Ranking antibody variants against a copper-binding protein

The target is a copper-binding protein, or possibly one domain of it: MLRSAGLGLAGAVAGCSGSSNGDGSGGETSGDGWAGGTNVAMTDSLKFEPETLTVNVGDTVTWKTVDSVAHSVTAYEEKLPDGAAYFASGGFDSESAARGAYPEGSVGADETYSHTFETAGEFPYFCIPHESGMRGTIVVE

The starting binder is an antibody Fv: VH: QVQLQESGPGLVKPSQTLSLTCSFSGFSLSTDPGSKGWIRQPSGKGLEWLAYISFRDKTNYNPSLKSRLTISKDTSKNQVSLKITSVTAADTAVYFCARLKRIFFDYWGQGTLVTVSS VL: DIQMTQSTSSLSASVGDRVTITCRASQRIHNALAWYQQKPGKAVKLLIYYADDLESGVPSRFSGSGSGTDYTLTISSLQQEDFATYFCQQGLTRPFTFGQGTKLEIK

Folding the sequences together gives this model.
């Protein structure tokens, strides 16, 4: 299980709109040459962009909080493919542990969380504090 | 049943370290996954969030006081503690401990007054 | 930091009155807003979370409303036990910040 812990950061963040990149290729990479990765932006509109991202078995997806509002990445445990590794920002082993410990696992401005998908299938997930409107799916082929 | 009880020195002299303890009853810090934190209220003023410590001992501090604050947790004693170094009269306040559930504080102690006086 | 403003510091009302207390955020907070009741020497009590969700055990005469930057706590029929100071708090970003408080005095 990959673990990405966000330390408490008071990040100054210029907002970035993810709506202009709706083609399913993921969010913007930084200017450090971060090519070939698959990216999801977490925005001040309280959205995962793209909402649905398709990747291949073995790919690493990286979520980044691109604006000022902190978010989380938390898999719906009962909806994961059989045998798949659980994932949640903060490195929790279950959905109940992730939900109960929030704000532990929050991904603050300019911080990232990554997970490598080794099992094919559909992986629905959500942001704990914004669950009613902030859900996404990783499709692994 | 759930109770949070603050304990503090009452009076502290300027430049000293203020130490506060919050004792929990009705649940165990070893099993309750919520973060525990501290909020203070200077006389006649609003509430100011200071810090919280997560179930896995991750700390988070108000940036305005970060260099002076240390929060810690002792699960064997069911206690959370806060230290504030180099206190001044501006640190005179009622200090509350509280549980953070998601992004809001659902259980609070009654508060303990700390006066910083020369 | 997100600044929370309660423009009214003190309010007087009679038992049975409908009372509203307002809170304004310096930017949109997407309903990440709680209301608290504080009485001297007592533990602070969470009343409303996520702007309009009533905390368990809180009387139904309390309600919350609002969106964006403007939020309201309403007490539909004021009771003797409701004299207290009421605070709003935003939870959208750290540091978590509180309004200055509105002291409700019952005549």

The site is mostly loops. It includes a stretch from Gly100 to Ser106, nonpolar side chains such as Leu46, Val69, Ile128 and Pro129, and backbone groups at Asp44 and Gly90. Target residues carry no prefix, while antibody residues are marked H: for the heavy chain and L: for the light. Numbering runs sequentially along each chain and follows no antibody scheme.

Each candidate makes one substitution in the reference, the best design so far. All structures and binding effects here are computed estimates that only experiments could confirm.

1. L:Thr93, in CDR-L3, only grazes Ser68 and Val69. Is binding preserved, improved or reduced by changing L:Thr93 to Ile? Prediction: improved, and this candidate becomes the reference. The isoleucine rests against Val69, and elsewhere H:Pro33 picks up a contact with Ala101. A larger, fully nonpolar side chain probably suits the valine better than threonine does.

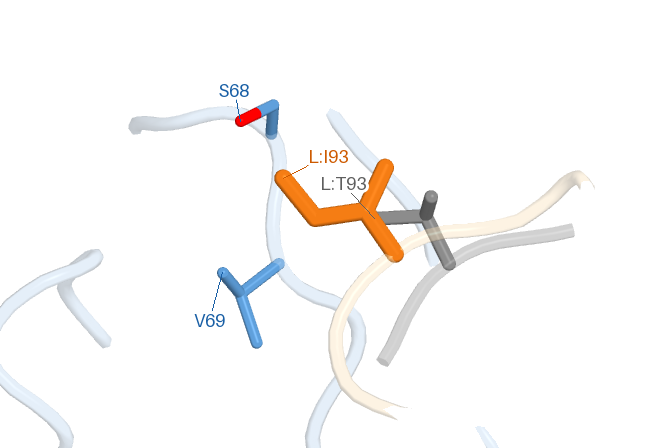
L:Thr93 to Ile beside Ser68 and Val69, with the old side chain gray, the new one orange and target residues blue. Only one of the repeated predictions is pictured each time, with dashes for its possible hydrogen bonds; some don't hold up in repeat predictions, and the text doesn't count them.

2. L:Tyr50, in CDR-L2, lies against Pro129 and hydrogen-bonds to its backbone. What is the binding outcome of L:Tyr50 to Phe? Prediction: severely impaired binding, so the reference stands. No reliable bound arrangement emerges. Since phenylalanine keeps the ring and lacks only the hydroxyl, the lost hydrogen bond is the likely cause.

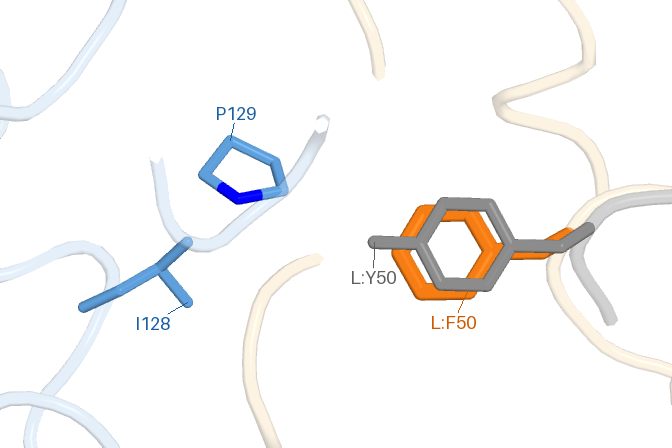
L:Tyr50 to Phe, with the target's Ile128 and Pro129.

3. The same tyrosine, with its packing and hydrogen bond at Pro129, can also be exchanged for a branched side chain. What effect does L:Tyr50 to Ile have on binding? Prediction: strongly unfavourable, and the tyrosine stays. This candidate cannot be placed with confidence either. Together, the two substitutions suggest that nonpolar bulk cannot stand in for a hydroxyl that reaches the backbone.

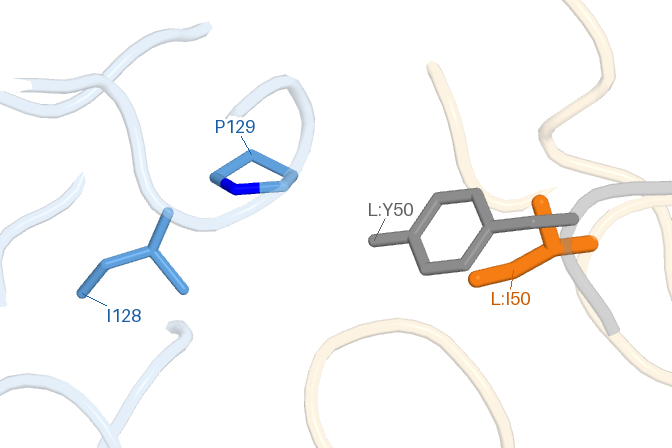
L:Tyr50 to Ile, with the target's Ile128 and Pro129.

4. L:His30, in CDR-L1, touches Leu46 and hydrogen-bonds to the backbone of Asp44. Does L:His30 to Arg make binding tighter, looser or the same? Prediction: much looser, so histidine is kept. The modelled complex is too uncertain to show new contacts. Arginine is long and charged, and may not fit where the compact ring sits.

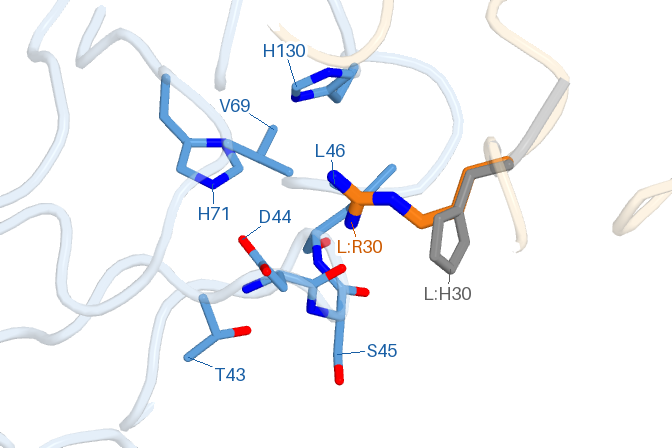
L:His30 to Arg, overlaid on the reference pose near Asp44, Leu46, Val69 and His130.

5. L:Leu92, in CDR-L3, makes a nonpolar contact with Val69. Is binding preserved, improved or reduced following L:Leu92 to Tyr? Prediction: greatly reduced, and the reference is unchanged. There is no dependable pose to inspect, but a rigid ring with a polar tip is plausibly too large for the space that leucine fills.

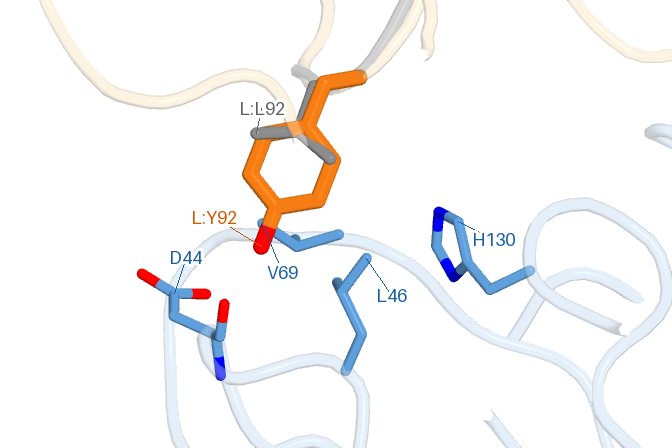
L:Leu92 to Tyr, overlaid on the reference pose among Asp44, Leu46, Val69 and His130.

6. H:Ser54, in CDR-H2, sits against Glu104 and forms a hydrogen bond with it. How does binding fare with H:Ser54 to Pro? Prediction: impaired binding, so serine remains. Proline still touches Glu104 but cannot donate a hydrogen bond, which probably accounts for some of the cost. The bond from L:His30 to the Asp44 backbone also disappears.

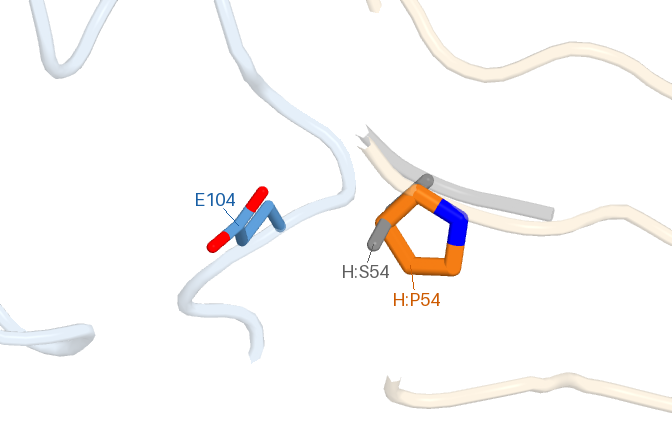
H:Ser54 to Pro, next to the target's Glu104.

7. H:Arg56, also in CDR-H2, hydrogen-bonds to the Gly90 backbone and lies against Phe92 and Glu104. It further holds Glu104 through a salt bridge and a hydrogen bond from its own backbone. How does H:Arg56 to Leu affect binding? Prediction: very unfavourably, and the candidate is set aside. Its position on the target is uncertain. Leucine can supply neither the charge nor the side-chain hydrogen bond, a likely reason for the drop.

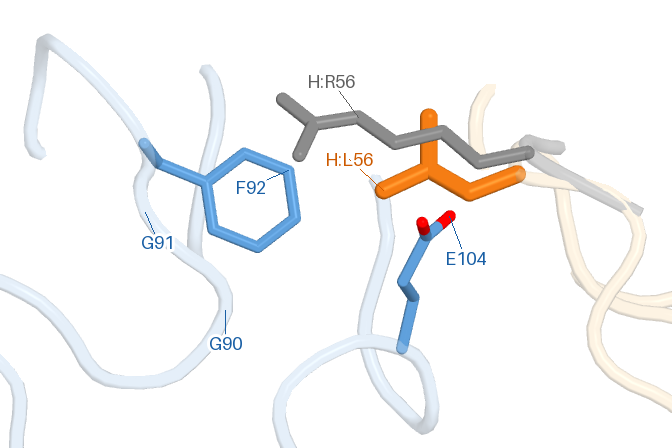
H:Arg56 to Leu, overlaid on the reference pose with Gly90, Gly91, Phe92 and Glu104.

8. H:Leu100, in CDR-H3, leans on the target's Pro103. Is binding tighter, looser or the same with H:Leu100 to Asn? Prediction: looser, so leucine stays. Asparagine still reaches Pro103, which points to chemistry as the difference: a polar amide is probably a poorer partner for the proline's hydrocarbon ring.

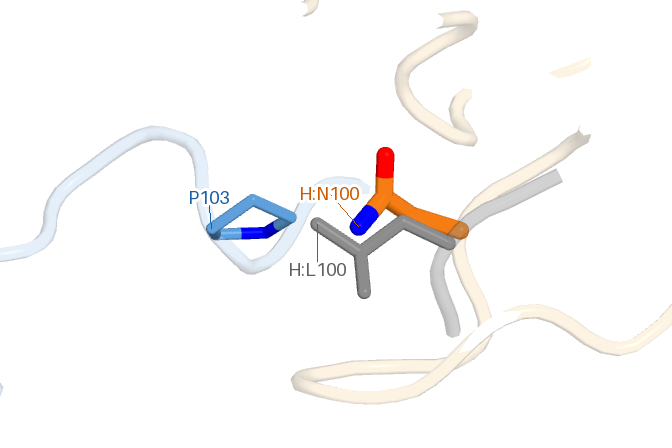
H:Leu100 to Asn, beside the target's Pro103.

9. H:Tyr52, in CDR-H2, also rests on Pro103. Does H:Tyr52 to Gln preserve, improve or reduce binding? Prediction: sharply reduced, and the reference holds. The candidate has no well-defined bound pose. Aromatic rings often stack well on proline, and a flexible, polar glutamine presumably cannot replace that flat surface.

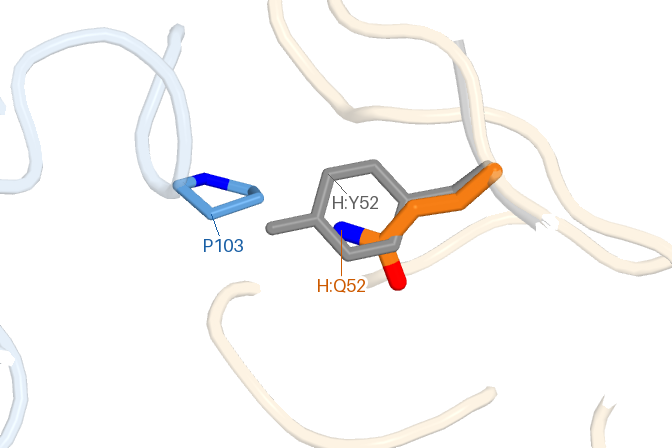
H:Tyr52 to Gln, overlaid on the reference pose beside Pro103.

10. H:Arg102, in CDR-H3, touches Ile128 and lies close to the target's Arg99. What is the outcome for binding of H:Arg102 to Ile? Prediction: greatly improved binding, making this the new reference. Isoleucine nestles against the target's Tyr102, Ile128 and Pro129. It probably helps both by removing repulsion between two positive charges and by adding nonpolar packing, though this candidate cannot separate the two effects.

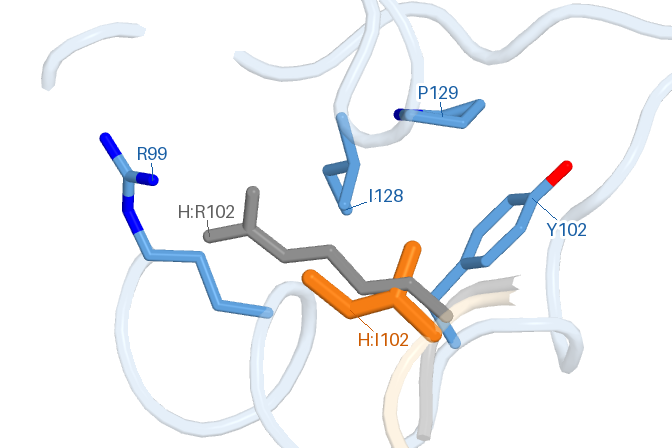
H:Arg102 to Ile, among the target's Arg99, Tyr102, Ile128 and Pro129.

11. H:Phe55, in CDR-H2, makes only glancing contact with Glu104. What is the effect of H:Phe55 to Tyr? Prediction: neutral, with binding essentially unaltered, so phenylalanine is retained. Tyrosine meets Glu104 just as lightly, and its added hydroxyl appears to find no steady partner on the target.

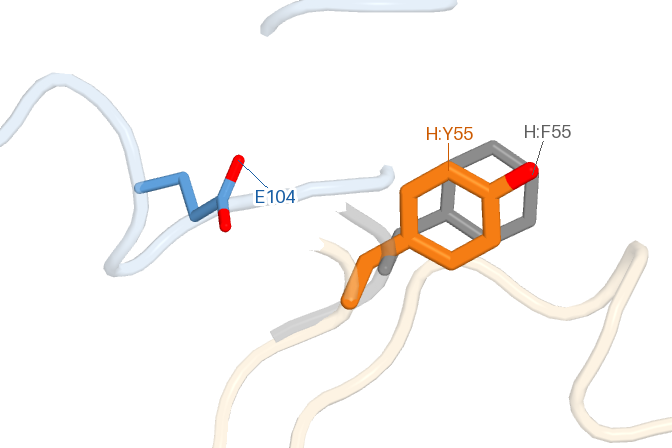
H:Phe55 to Tyr, near the target's Glu104.

12. H:Ile103, in CDR-H3, sits against Pro129. What is the verdict on H:Ile103 to Trp: tighter, looser or the same? Prediction: about the same, and the substitution is not carried forward. Tryptophan only brushes Pro129, while H:Ser35 gains contact with Pro103 and H:Ile102 forms a backbone-to-backbone hydrogen bond with the target's Tyr102. The local loss and the gains elsewhere may cancel.

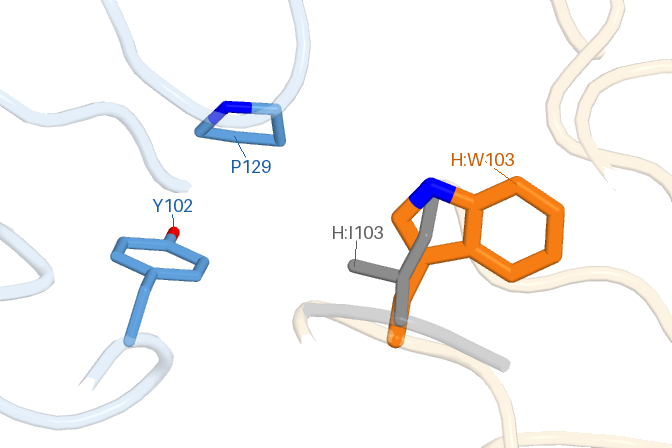
H:Ile103 to Trp, with the target's Tyr102 and Pro129.

13. L:Phe96, in CDR-L3, has no persistent contact with the target. Is binding preserved, improved or reduced after L:Phe96 to Trp? Prediction: improved, and this candidate takes over as the reference. Tryptophan just reaches Pro103, and H:Lys58 now lies against Glu104. These modest changes do not fully explain the gain, though the larger ring may help settle the neighbouring loops.

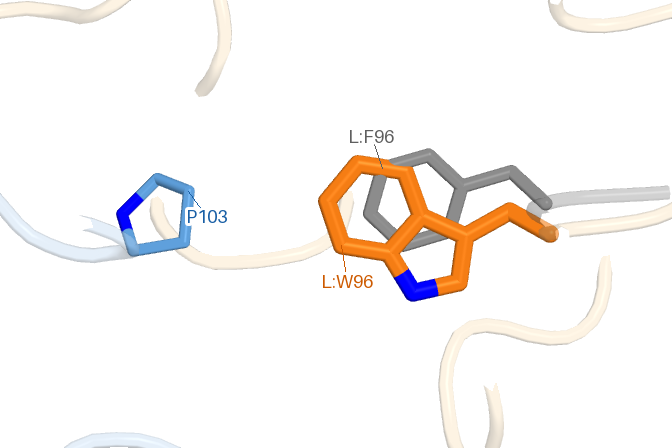
L:Phe96 to Trp, near the target's Pro103.

14. L:Arg94, in the same loop, hydrogen-bonds to Ser106. What becomes of binding with L:Arg94 to Pro? Prediction: impaired binding, so arginine is kept. Proline makes no lasting contact with the target, although H:Pro33 gains one with Ala101. The missing hydrogen bond is the simplest explanation, and proline's restricted backbone may add to the cost.

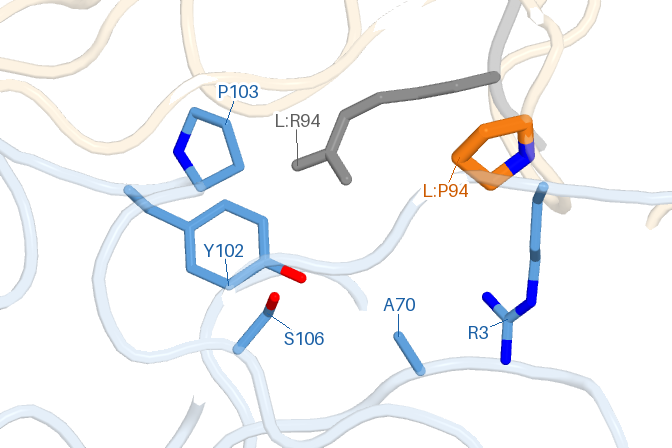
L:Arg94 to Pro, with target residues including Ala70, Tyr102, Pro103 and Ser106.

15. L:Ile93, carried forward from the first candidate, rests against Val69. What does L:Ile93 to Met do to binding? Prediction: the effect is roughly neutral, and isoleucine stays. Methionine covers Val69 as well, suggesting that nonpolar contact matters more here than the exact shape of the side chain.

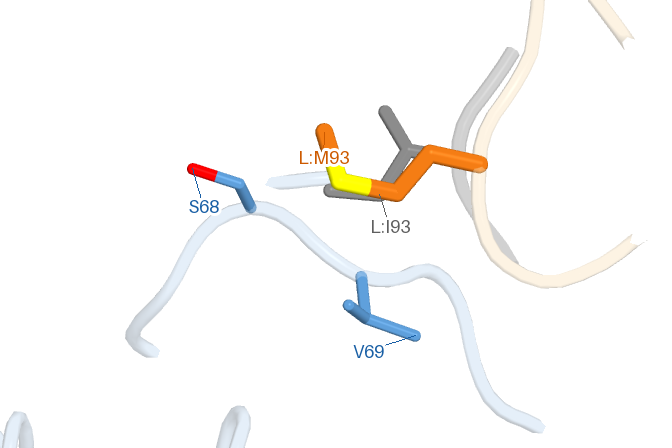
L:Ile93 to Met, beside the target's Ser68 and Val69.

16. H:Pro33, in CDR-H1, touches Gly100 in a helical part of the target. Does H:Pro33 to Tyr give tighter, looser or the same binding? Prediction: much the same, so the reference keeps proline. Tyrosine spreads across Ala97, Gly100 and Ala101. The contacts do not explain why this wider footprint brings no benefit.

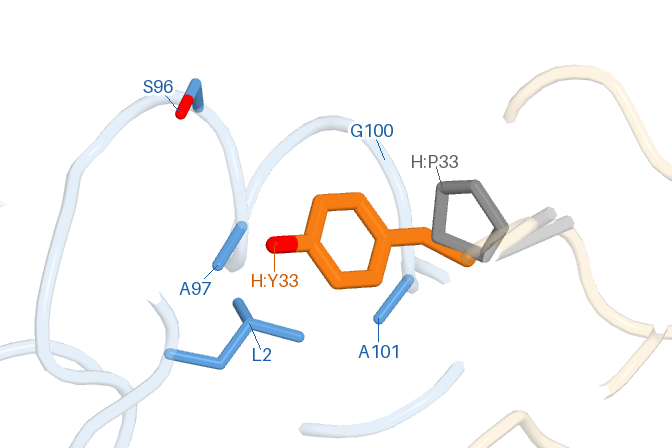
H:Pro33 to Tyr, with target residues including Ser96, Ala97, Gly100 and Ala101.

The best design in the series is candidate 13, which combines L:Thr93 to Ile, H:Arg102 to Ile and L:Phe96 to Trp. Its predicted binding is far better than that of the starting antibody, and its interface is modelled with confidence.

Its sequence is: VH: QVQLQESGPGLVKPSQTLSLTCSFSGFSLSTDPGSKGWIRQPSGKGLEWLAYISFRDKTNYNPSLKSRLTISKDTSKNQVSLKITSVTAADTAVYFCARLKIIFFDYWGQGTLVTVSS VL: DIQMTQSTSSLSASVGDRVTITCRASQRIHNALAWYQQKPGKAVKLLIYYADDLESGVPSRFSGSGSGTDYTLTISSLQQEDFATYFCQQGLIRPWTFGQGTKLEIK

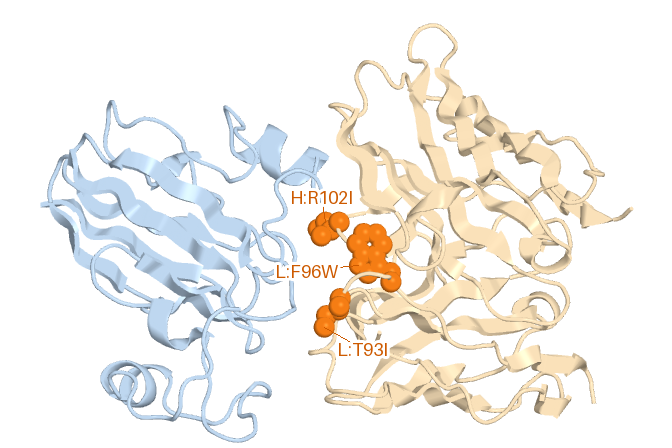
The whole final complex, with the target pale blue, the binder pale orange and the side chains that differ from the start as orange spheres.

What does this target want from a binder? The predictions favour nonpolar side chains of the right size on its nonpolar patches. The largest gain comes from isoleucine at H:102, against the target's Tyr102, Ile128 and Pro129. Pro103 is best served by the aromatic H:Tyr52 and the aliphatic H:Leu100, with tryptophan preferred to phenylalanine nearby at L:96. At Val69, the favoured partners are leucine at L:92 and either isoleucine or methionine at L:93.

They also favour keeping specific polar partners: the L:Tyr50 hydroxyl for the Pro129 backbone, H:Ser54 and the positively charged H:Arg56 for Glu104, and L:Arg94 for Ser106. Histidine is preferred to arginine at L:30, although in the final model it touches Leu46 without the hydrogen bond to Asp44. The larger aromatic residues tried at H:33, H:55 and H:103 are tolerated but bring no clear advantage.

On the same computed evidence, the things to avoid are a positive charge beside the target's Arg99, polar amides against Pro103, a bulky ring at L:92, proline in place of the hydrogen-bonding residues at H:54 and L:94, and purely nonpolar replacements for L:Tyr50 or H:Arg56.